Side-chain recognition between a minibinder and a GrpB family protein

The target was a GrpB family protein from a Phycisphaerae bacterium.

Target sequence: MSETQLAEIMTGLEPGQLELVPHDGNWSELAASELERIRLACPERIIECEHIGSTSIEHLMARPVLDLLIGVQEMMHSGETIQPLKAIGYRCHGEQGVPGRRLFTLARENRCLVHVHLYRVGSPLWEAAIGFRDHLRNDVDCAKAFDQLRRDCIQSDPGDLDAYEKAKRAFEAQVVA

Starting minibinder: MNSESYSMDELIDYIRYLVRNGLDYDDILNEIEFFARYYGLSAEEFLELIILFKDVYRRYYYP

Folding the sequences together gives this model.
Amino acid sequence: MSETQLAEIMTGLEPGQLELVPHDGNWSELAASELERIRLACPERIIECEHIGSTSIEHLMARPVLDLLIGVQEMMHSGETIQPLKAIGYRCHGEQGVPGRRLFTLARENRCLVHVHLYRVGSPLWEAAIGFRDHLRNDVDCAKAFDQLRRDCIQSDPGDLDAYEKAKRAFEAQVVA
Amino acid sequence: MNSESYSMDELIDYIRYLVRNGLDYDDILNEIEFFARYYGLSAEEFLELIILFKDVYRRYYYP
């Protein structure tokens, strides 16, 4: 529940760092706790929350950064979440290259621990994030293929985040198509 | 894509709300830029929001 507990369990990554670790069974409880903290800070606008990304998939290697999804009814008023999330330690990055997203990050000692993705519920981004997670949770062979793809990228060029992200996005798009 | 409809009146009302509710100047500018991208605002619409925002902000905090 506390920030100290989050930092003890969630290793995080420095900017530009690219690392995959085995699944940690504590991540689901940590995600639930952090989402509760977020909902309490923004009770009026957040209508749905999800634990997403690789840390939400038990049989998948993951970057040790929580990916959390928060949903709003409409993006016009979603800016009302900015100050409350800043008040509980988040930094707002706007779209950060993903049109229709608000990205927030929580960091400690130059290590990012949490990414919060704000989308409109029912938007293509919302559906893709949940669809990818659900598919990989239920298709172990697909999850293994995703693991292998990411490990191959890291082994080939561990400093090339753009190549990694491009390959990852292409895989994700095929899964949710 | 973006299936939300908008009107300039709705955006203007929301900007007034943000000013009255204490978002700082730069955060509101960032919101207007976000709206420009999300709704595909014309240059004229974007400029209208900027001019309105600066006027409303000045009047509210420096009457």

Every structure and effect described here came from computational prediction, and none was confirmed by experiment.

The first design, F34Y, was a poorer predicted binder than the starting sequence. Phe34, in the binder's second helix, had rested against target Met75, Glu95 and Arg102. With tyrosine, the complex could not be modelled reliably, so the added hydroxyl may have been hard to accommodate there.

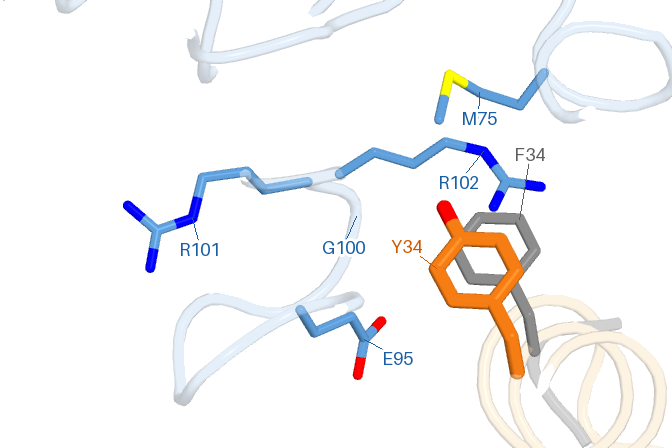
F34Y beside target Met75, Glu95 and Arg102, with the old side chain gray, the new one orange and target residues blue. Throughout, dashed lines are the polar contacts of just the one model drawn; the text follows the consensus of the predictions, so the two can differ.

With E31R, the modelled interaction got weaker. Glu31, on the same binder helix, had formed a salt bridge with target Arg102. No dependable placement emerged for this design, plausibly because the swap set one positive charge against another.

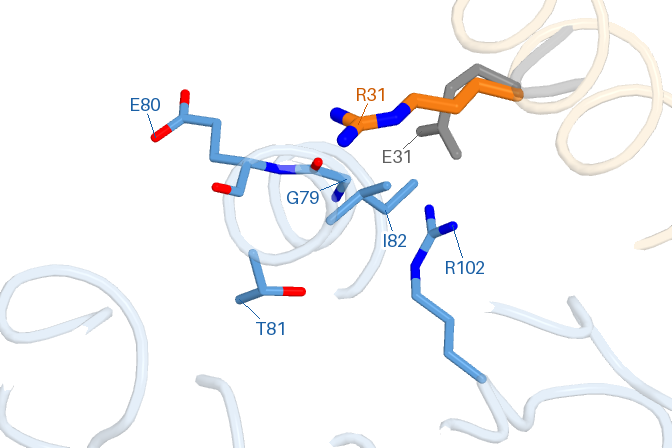
E31R laid onto the parent's pose, near target Glu80, Ile82 and Arg102.

F35N and L47N were made together, and the modelled interface improved greatly, making this design the parent sequence. In the second helix, Phe35 had simply leaned on target Met76, whereas Asn35 kept that contact and hydrogen-bonded to the methionine's backbone. Position 47, in the third helix, had no persistent target contact before or after. Elsewhere, binder Tyr14 lost a hydrogen bond to the backbone of target Glu80, and binder Glu4 came near the like-charged target Glu74. The new hydrogen bond was a plausible source of the gain, but neither swap was tested alone.

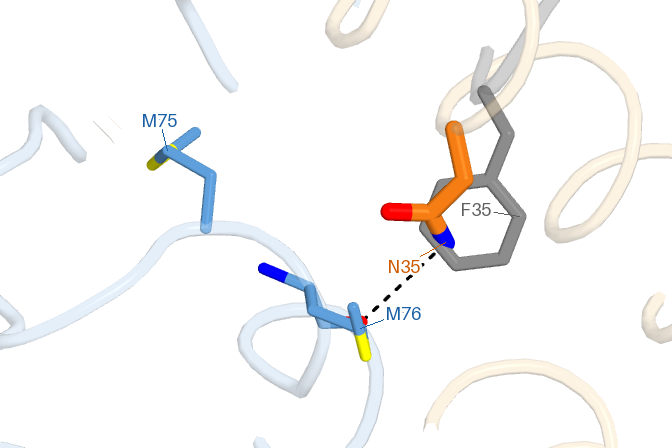
F35N beside target Met75 and Met76.

Y39M came out far behind in the prediction. In the parent sequence, Tyr39 of the second helix both touched target Met76 and hydrogen-bonded to its backbone. Methionine has neither the ring nor the hydroxyl, which may explain why the binder's position became uncertain.

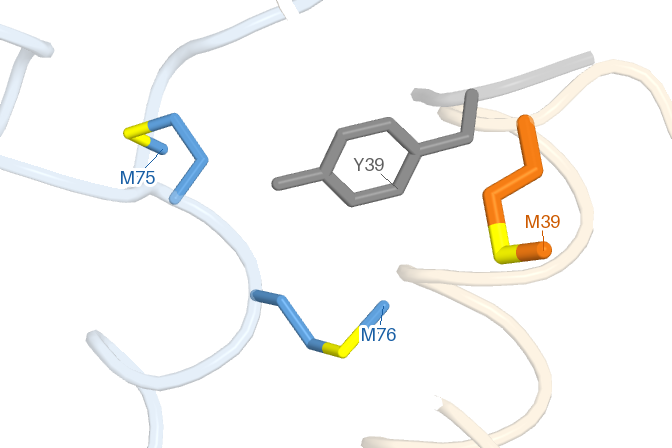
Y39M beside target Met75 and Met76.

Y6F gave a better predicted binder and was carried forward. Tyr6, in the loop before the binder's first helix, had only grazed target Met76, while Phe6 settled against it. Removing the hydroxyl probably made the ring a more suitable neighbour for the nonpolar methionine.

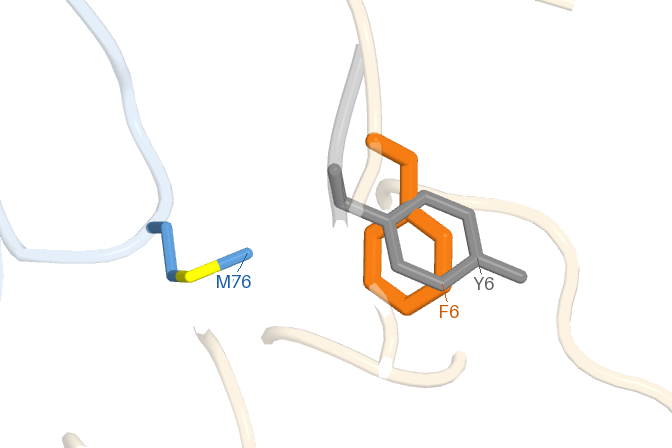
Y6F beside target Met76.

After L23I, the modelled interaction got stronger, and this design became the parent sequence. Leu23, in the loop between the binder's first two helices, had by then no lasting target contact, and Ile23 merely brushed target Gln83. So faint a contact did not account for the gain.

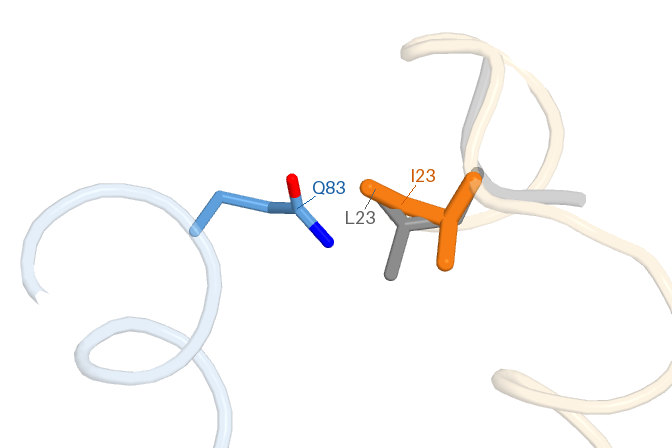
L23I near target Gln83.

The modelled interface deteriorated sharply with Y38R. Tyr38, in the second helix, had lain against target Met75 and Gly100. Arginine still reached Met75 but lost Gly100 and brought its positive charge near target Arg120. A salt bridge gained between binder Asp27 and target Lys86 did not compensate, suggesting that this site suited an uncharged ring.

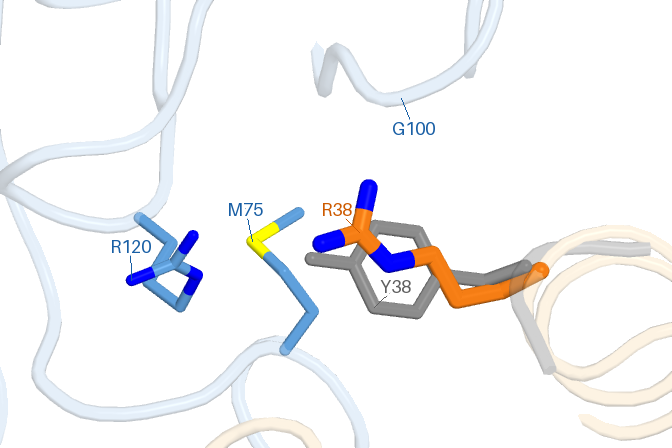
Y38R among target Met75, Gly100 and Arg120.

Y17R left the modelled interaction essentially unchanged, and the parent sequence was retained. Tyr17, in the first helix, had rested on target Glu80. Arginine formed a salt bridge with that glutamate but also approached target Arg45, so attraction and repulsion may have roughly cancelled.

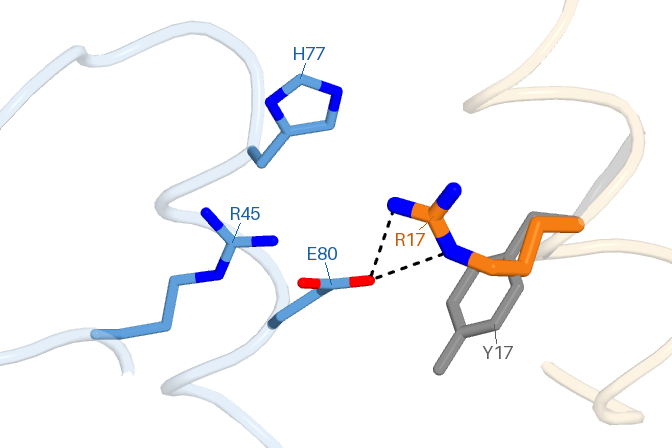
Y17R with target Arg45, His77 and Glu80.

Y14D produced a much poorer predicted binder. Tyr14, also in the first helix, had covered target His77 and Glu80. Aspartate kept His77, touched and hydrogen-bonded to target Ser78, and bonded to the backbone of Ser78 and Gly79. Binder Glu4, Glu10 and Tyr17 gained contacts too, but binder Asn35 lost both its hydrogen bond and its packing with target Met76. The new polar contacts apparently could not repay the loss of the ring and that anchor.

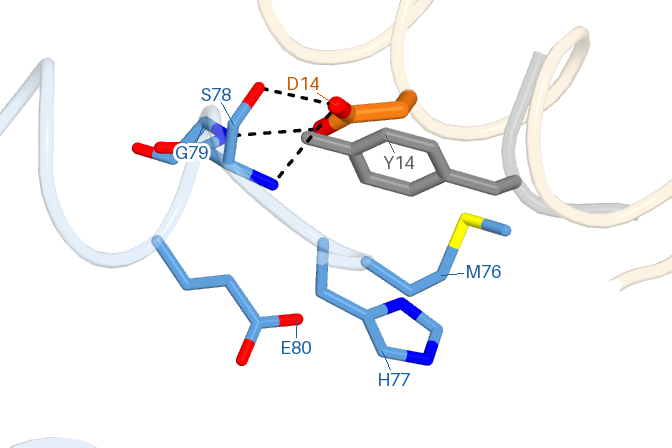
Y14D along target residues Met76 to Glu80.

The design combining I23K and F34V fell far behind in the prediction. In the binder, Ile23 had only skimmed target Gln83, while Phe34 had spanned target Met75, Glu95 and Arg102. The new complex was too uncertain to assign contacts. Valine's small size was a likely difficulty, though the lysine's share could not be separated.

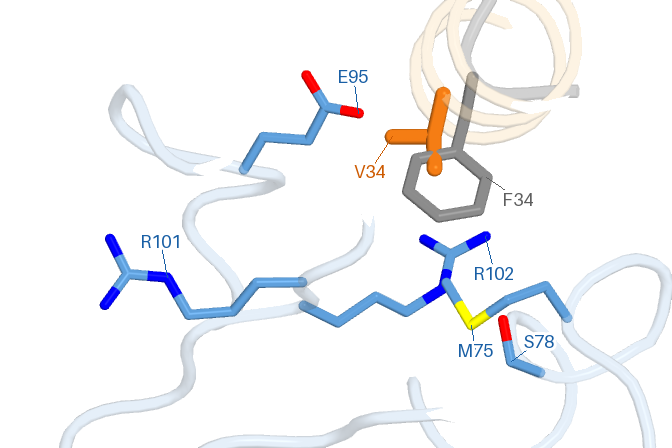
F34V near target Met75, Glu95 and Arg102.

When E31K was paired with F34Y, the modelled interaction became much weaker. The swaps replaced the binder's salt-bridge partner for target Arg102 and the ring beside it, and no reliable arrangement was found. The result agreed with the earlier designs that put tyrosine at 34 or a positive charge at 31, without apportioning the loss.

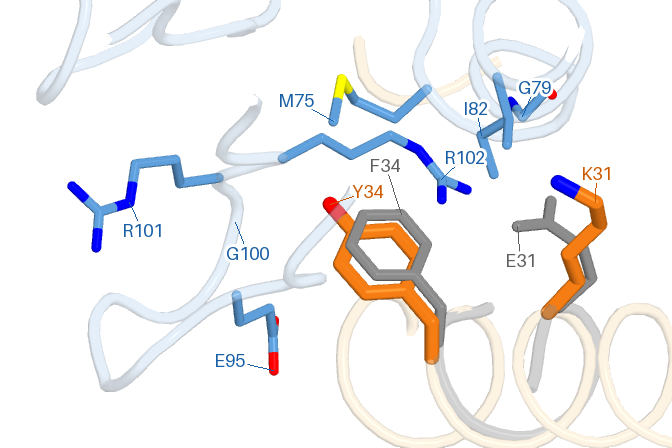
F34Y and E31K laid onto the parent's pose, near target Met75, Glu95 and Arg102.

N35Q made the modelled interface deteriorate markedly. Like binder Asn35, glutamine touched target Met76 and hydrogen-bonded to its backbone, and it also bonded to the backbone of target Met75. These contacts did not explain the loss, although the extra methylene may have made the fit less comfortable.

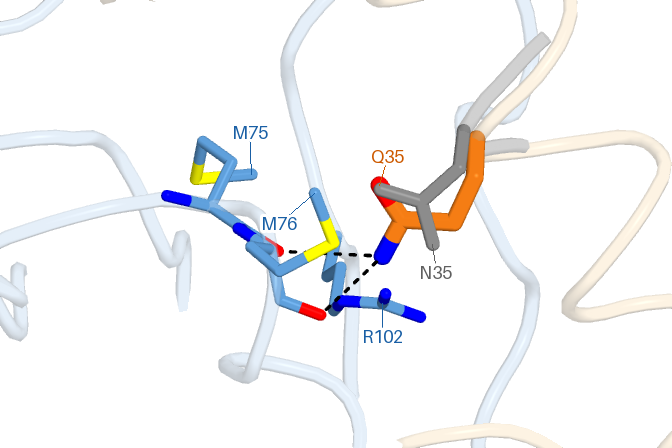
N35Q with target Met75, Met76 and Arg102.

N35S also came out well behind in the prediction. The shorter serine held no consistent target contact, giving up the asparagine's hold on target Met76. Binder Phe6 and Glu10 lost Met76 as well, and binder Glu4 lost its packing against target Arg120, while binder Ile23 and Asp27 gained contacts with target Gln83 and Lys86. Together with the glutamine result, this suggested that position 35 needed an amide with just the reach of asparagine.

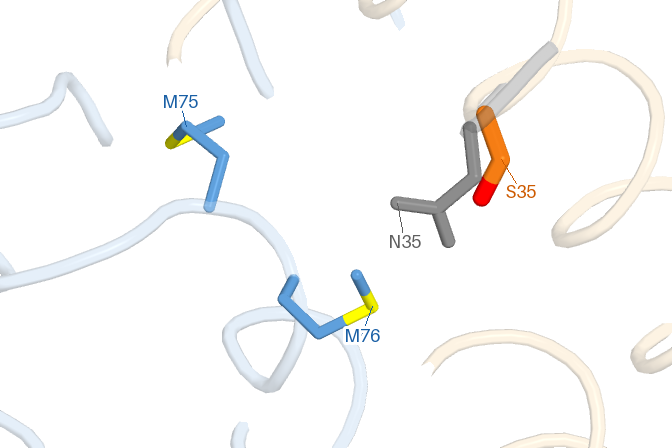
N35S beside target Met75 and Met76.

With R37W, the design was a far poorer predicted binder. Arg37, in the second helix, had formed a salt bridge with target Glu95. Tryptophan lay against Glu95 and target Pro99, but its bulk apparently could not substitute for the complementary charge.

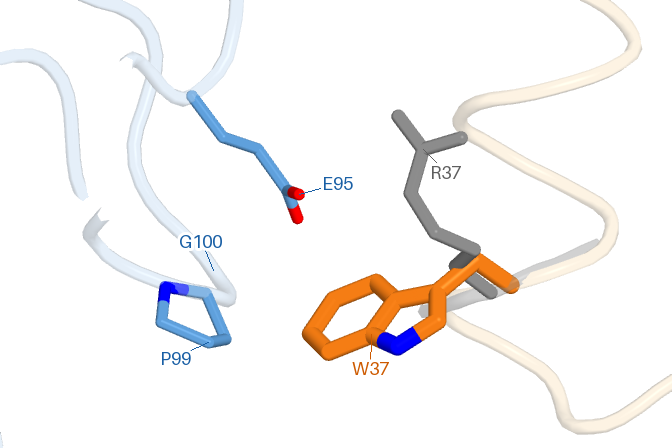
R37W near target Glu95, Pro99 and Gly100.

E4D together with Y38E left the modelled interaction far weaker. Glu4, in the binder's opening loop, had lain against target Arg120 and formed a salt bridge with it, while binder Tyr38 had covered target Met75 and Gly100. This design could not be placed with any certainty. Aspartate's shorter reach, the replacement of the ring by a charge, or both could have been responsible.

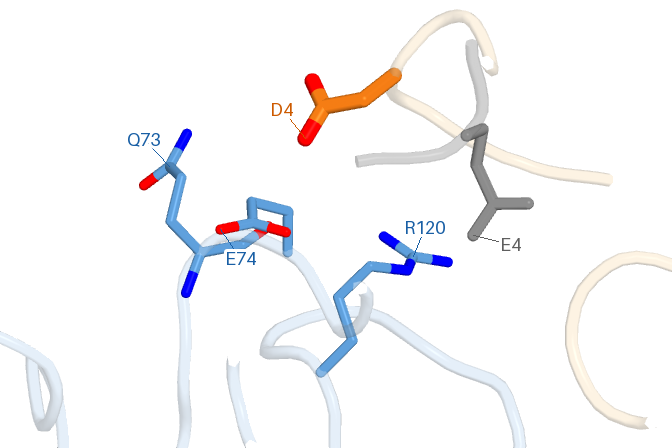
E4D laid onto the parent's pose, near target Gln73, Glu74 and Arg120.

E10F caused the modelled interface to deteriorate substantially. Glu10, in the first helix, had touched target Met76, and phenylalanine reached both Met76 and target His77. However, binder Phe6 lost Met76, and binder Tyr14 traded target His77 and Glu80 for Gly79. Although binder Ser7 and Ile23 gained contacts, the new ring seemed to displace neighbours that had been better placed.

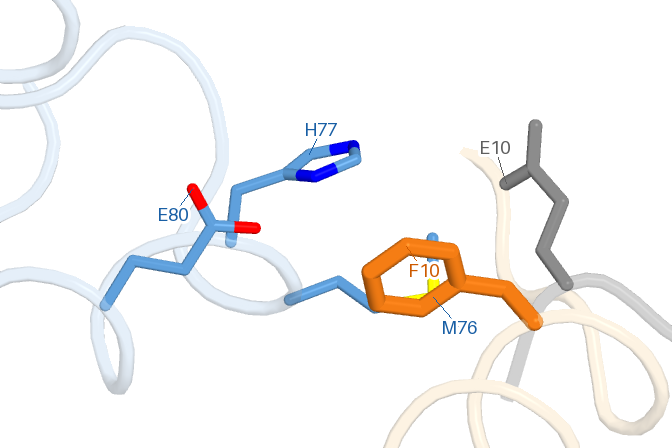
E10F beside target Met76, His77 and Glu80.

The best design overall carried Y6F, L23I, F35N and L47N. It was a far better predicted binder than the starting sequence, and its interface was modelled with confidence.

Final minibinder: MNSESFSMDELIDYIRYLVRNGIDYDDILNEIEFNARYYGLSAEEFNELIILFKDVYRRYYYP

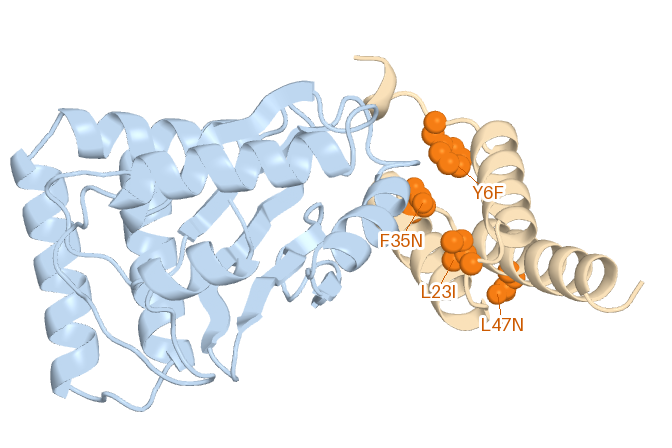
The final complex, with the target pale blue, the binder pale orange and the side chains that differ from the start as orange spheres.

The predictions favored a binder built around the target loop bearing Met75, Met76 and His77. Binder Phe6, Glu10, Leu11, Asn35 and Tyr39 surrounded target Met76, with the last two also hydrogen-bonding to its backbone. The preferred side chains there were a nonpolar ring at 6, asparagine at 35 and tyrosine at 39. Beside them, the models favored binder Tyr14 over target His77 and Glu80, binder Phe34 against target Met75, Glu95 and Arg102, and binder Tyr38 on target Met75 and Gly100.

Around this centre, the predictions favored complementary charges: an acid at binder position 31 for target Arg102 and arginine at 37 for target Glu95. Binder Glu4 also paired with target Arg120, though it was never varied alone. At the edge, position 17 accepted tyrosine or arginine, and isoleucine was preferred to leucine at 23 for unclear reasons. The changes to avoid, according to the models, were a positive charge at 31, charged replacements for the rings at 14 and 38, a hydroxyl on the ring at 34, a longer or shorter side chain at 35, and a bulky ring at 10. Added contacts were no guarantee of a predicted gain, particularly when the existing hold on target Met76 was disturbed.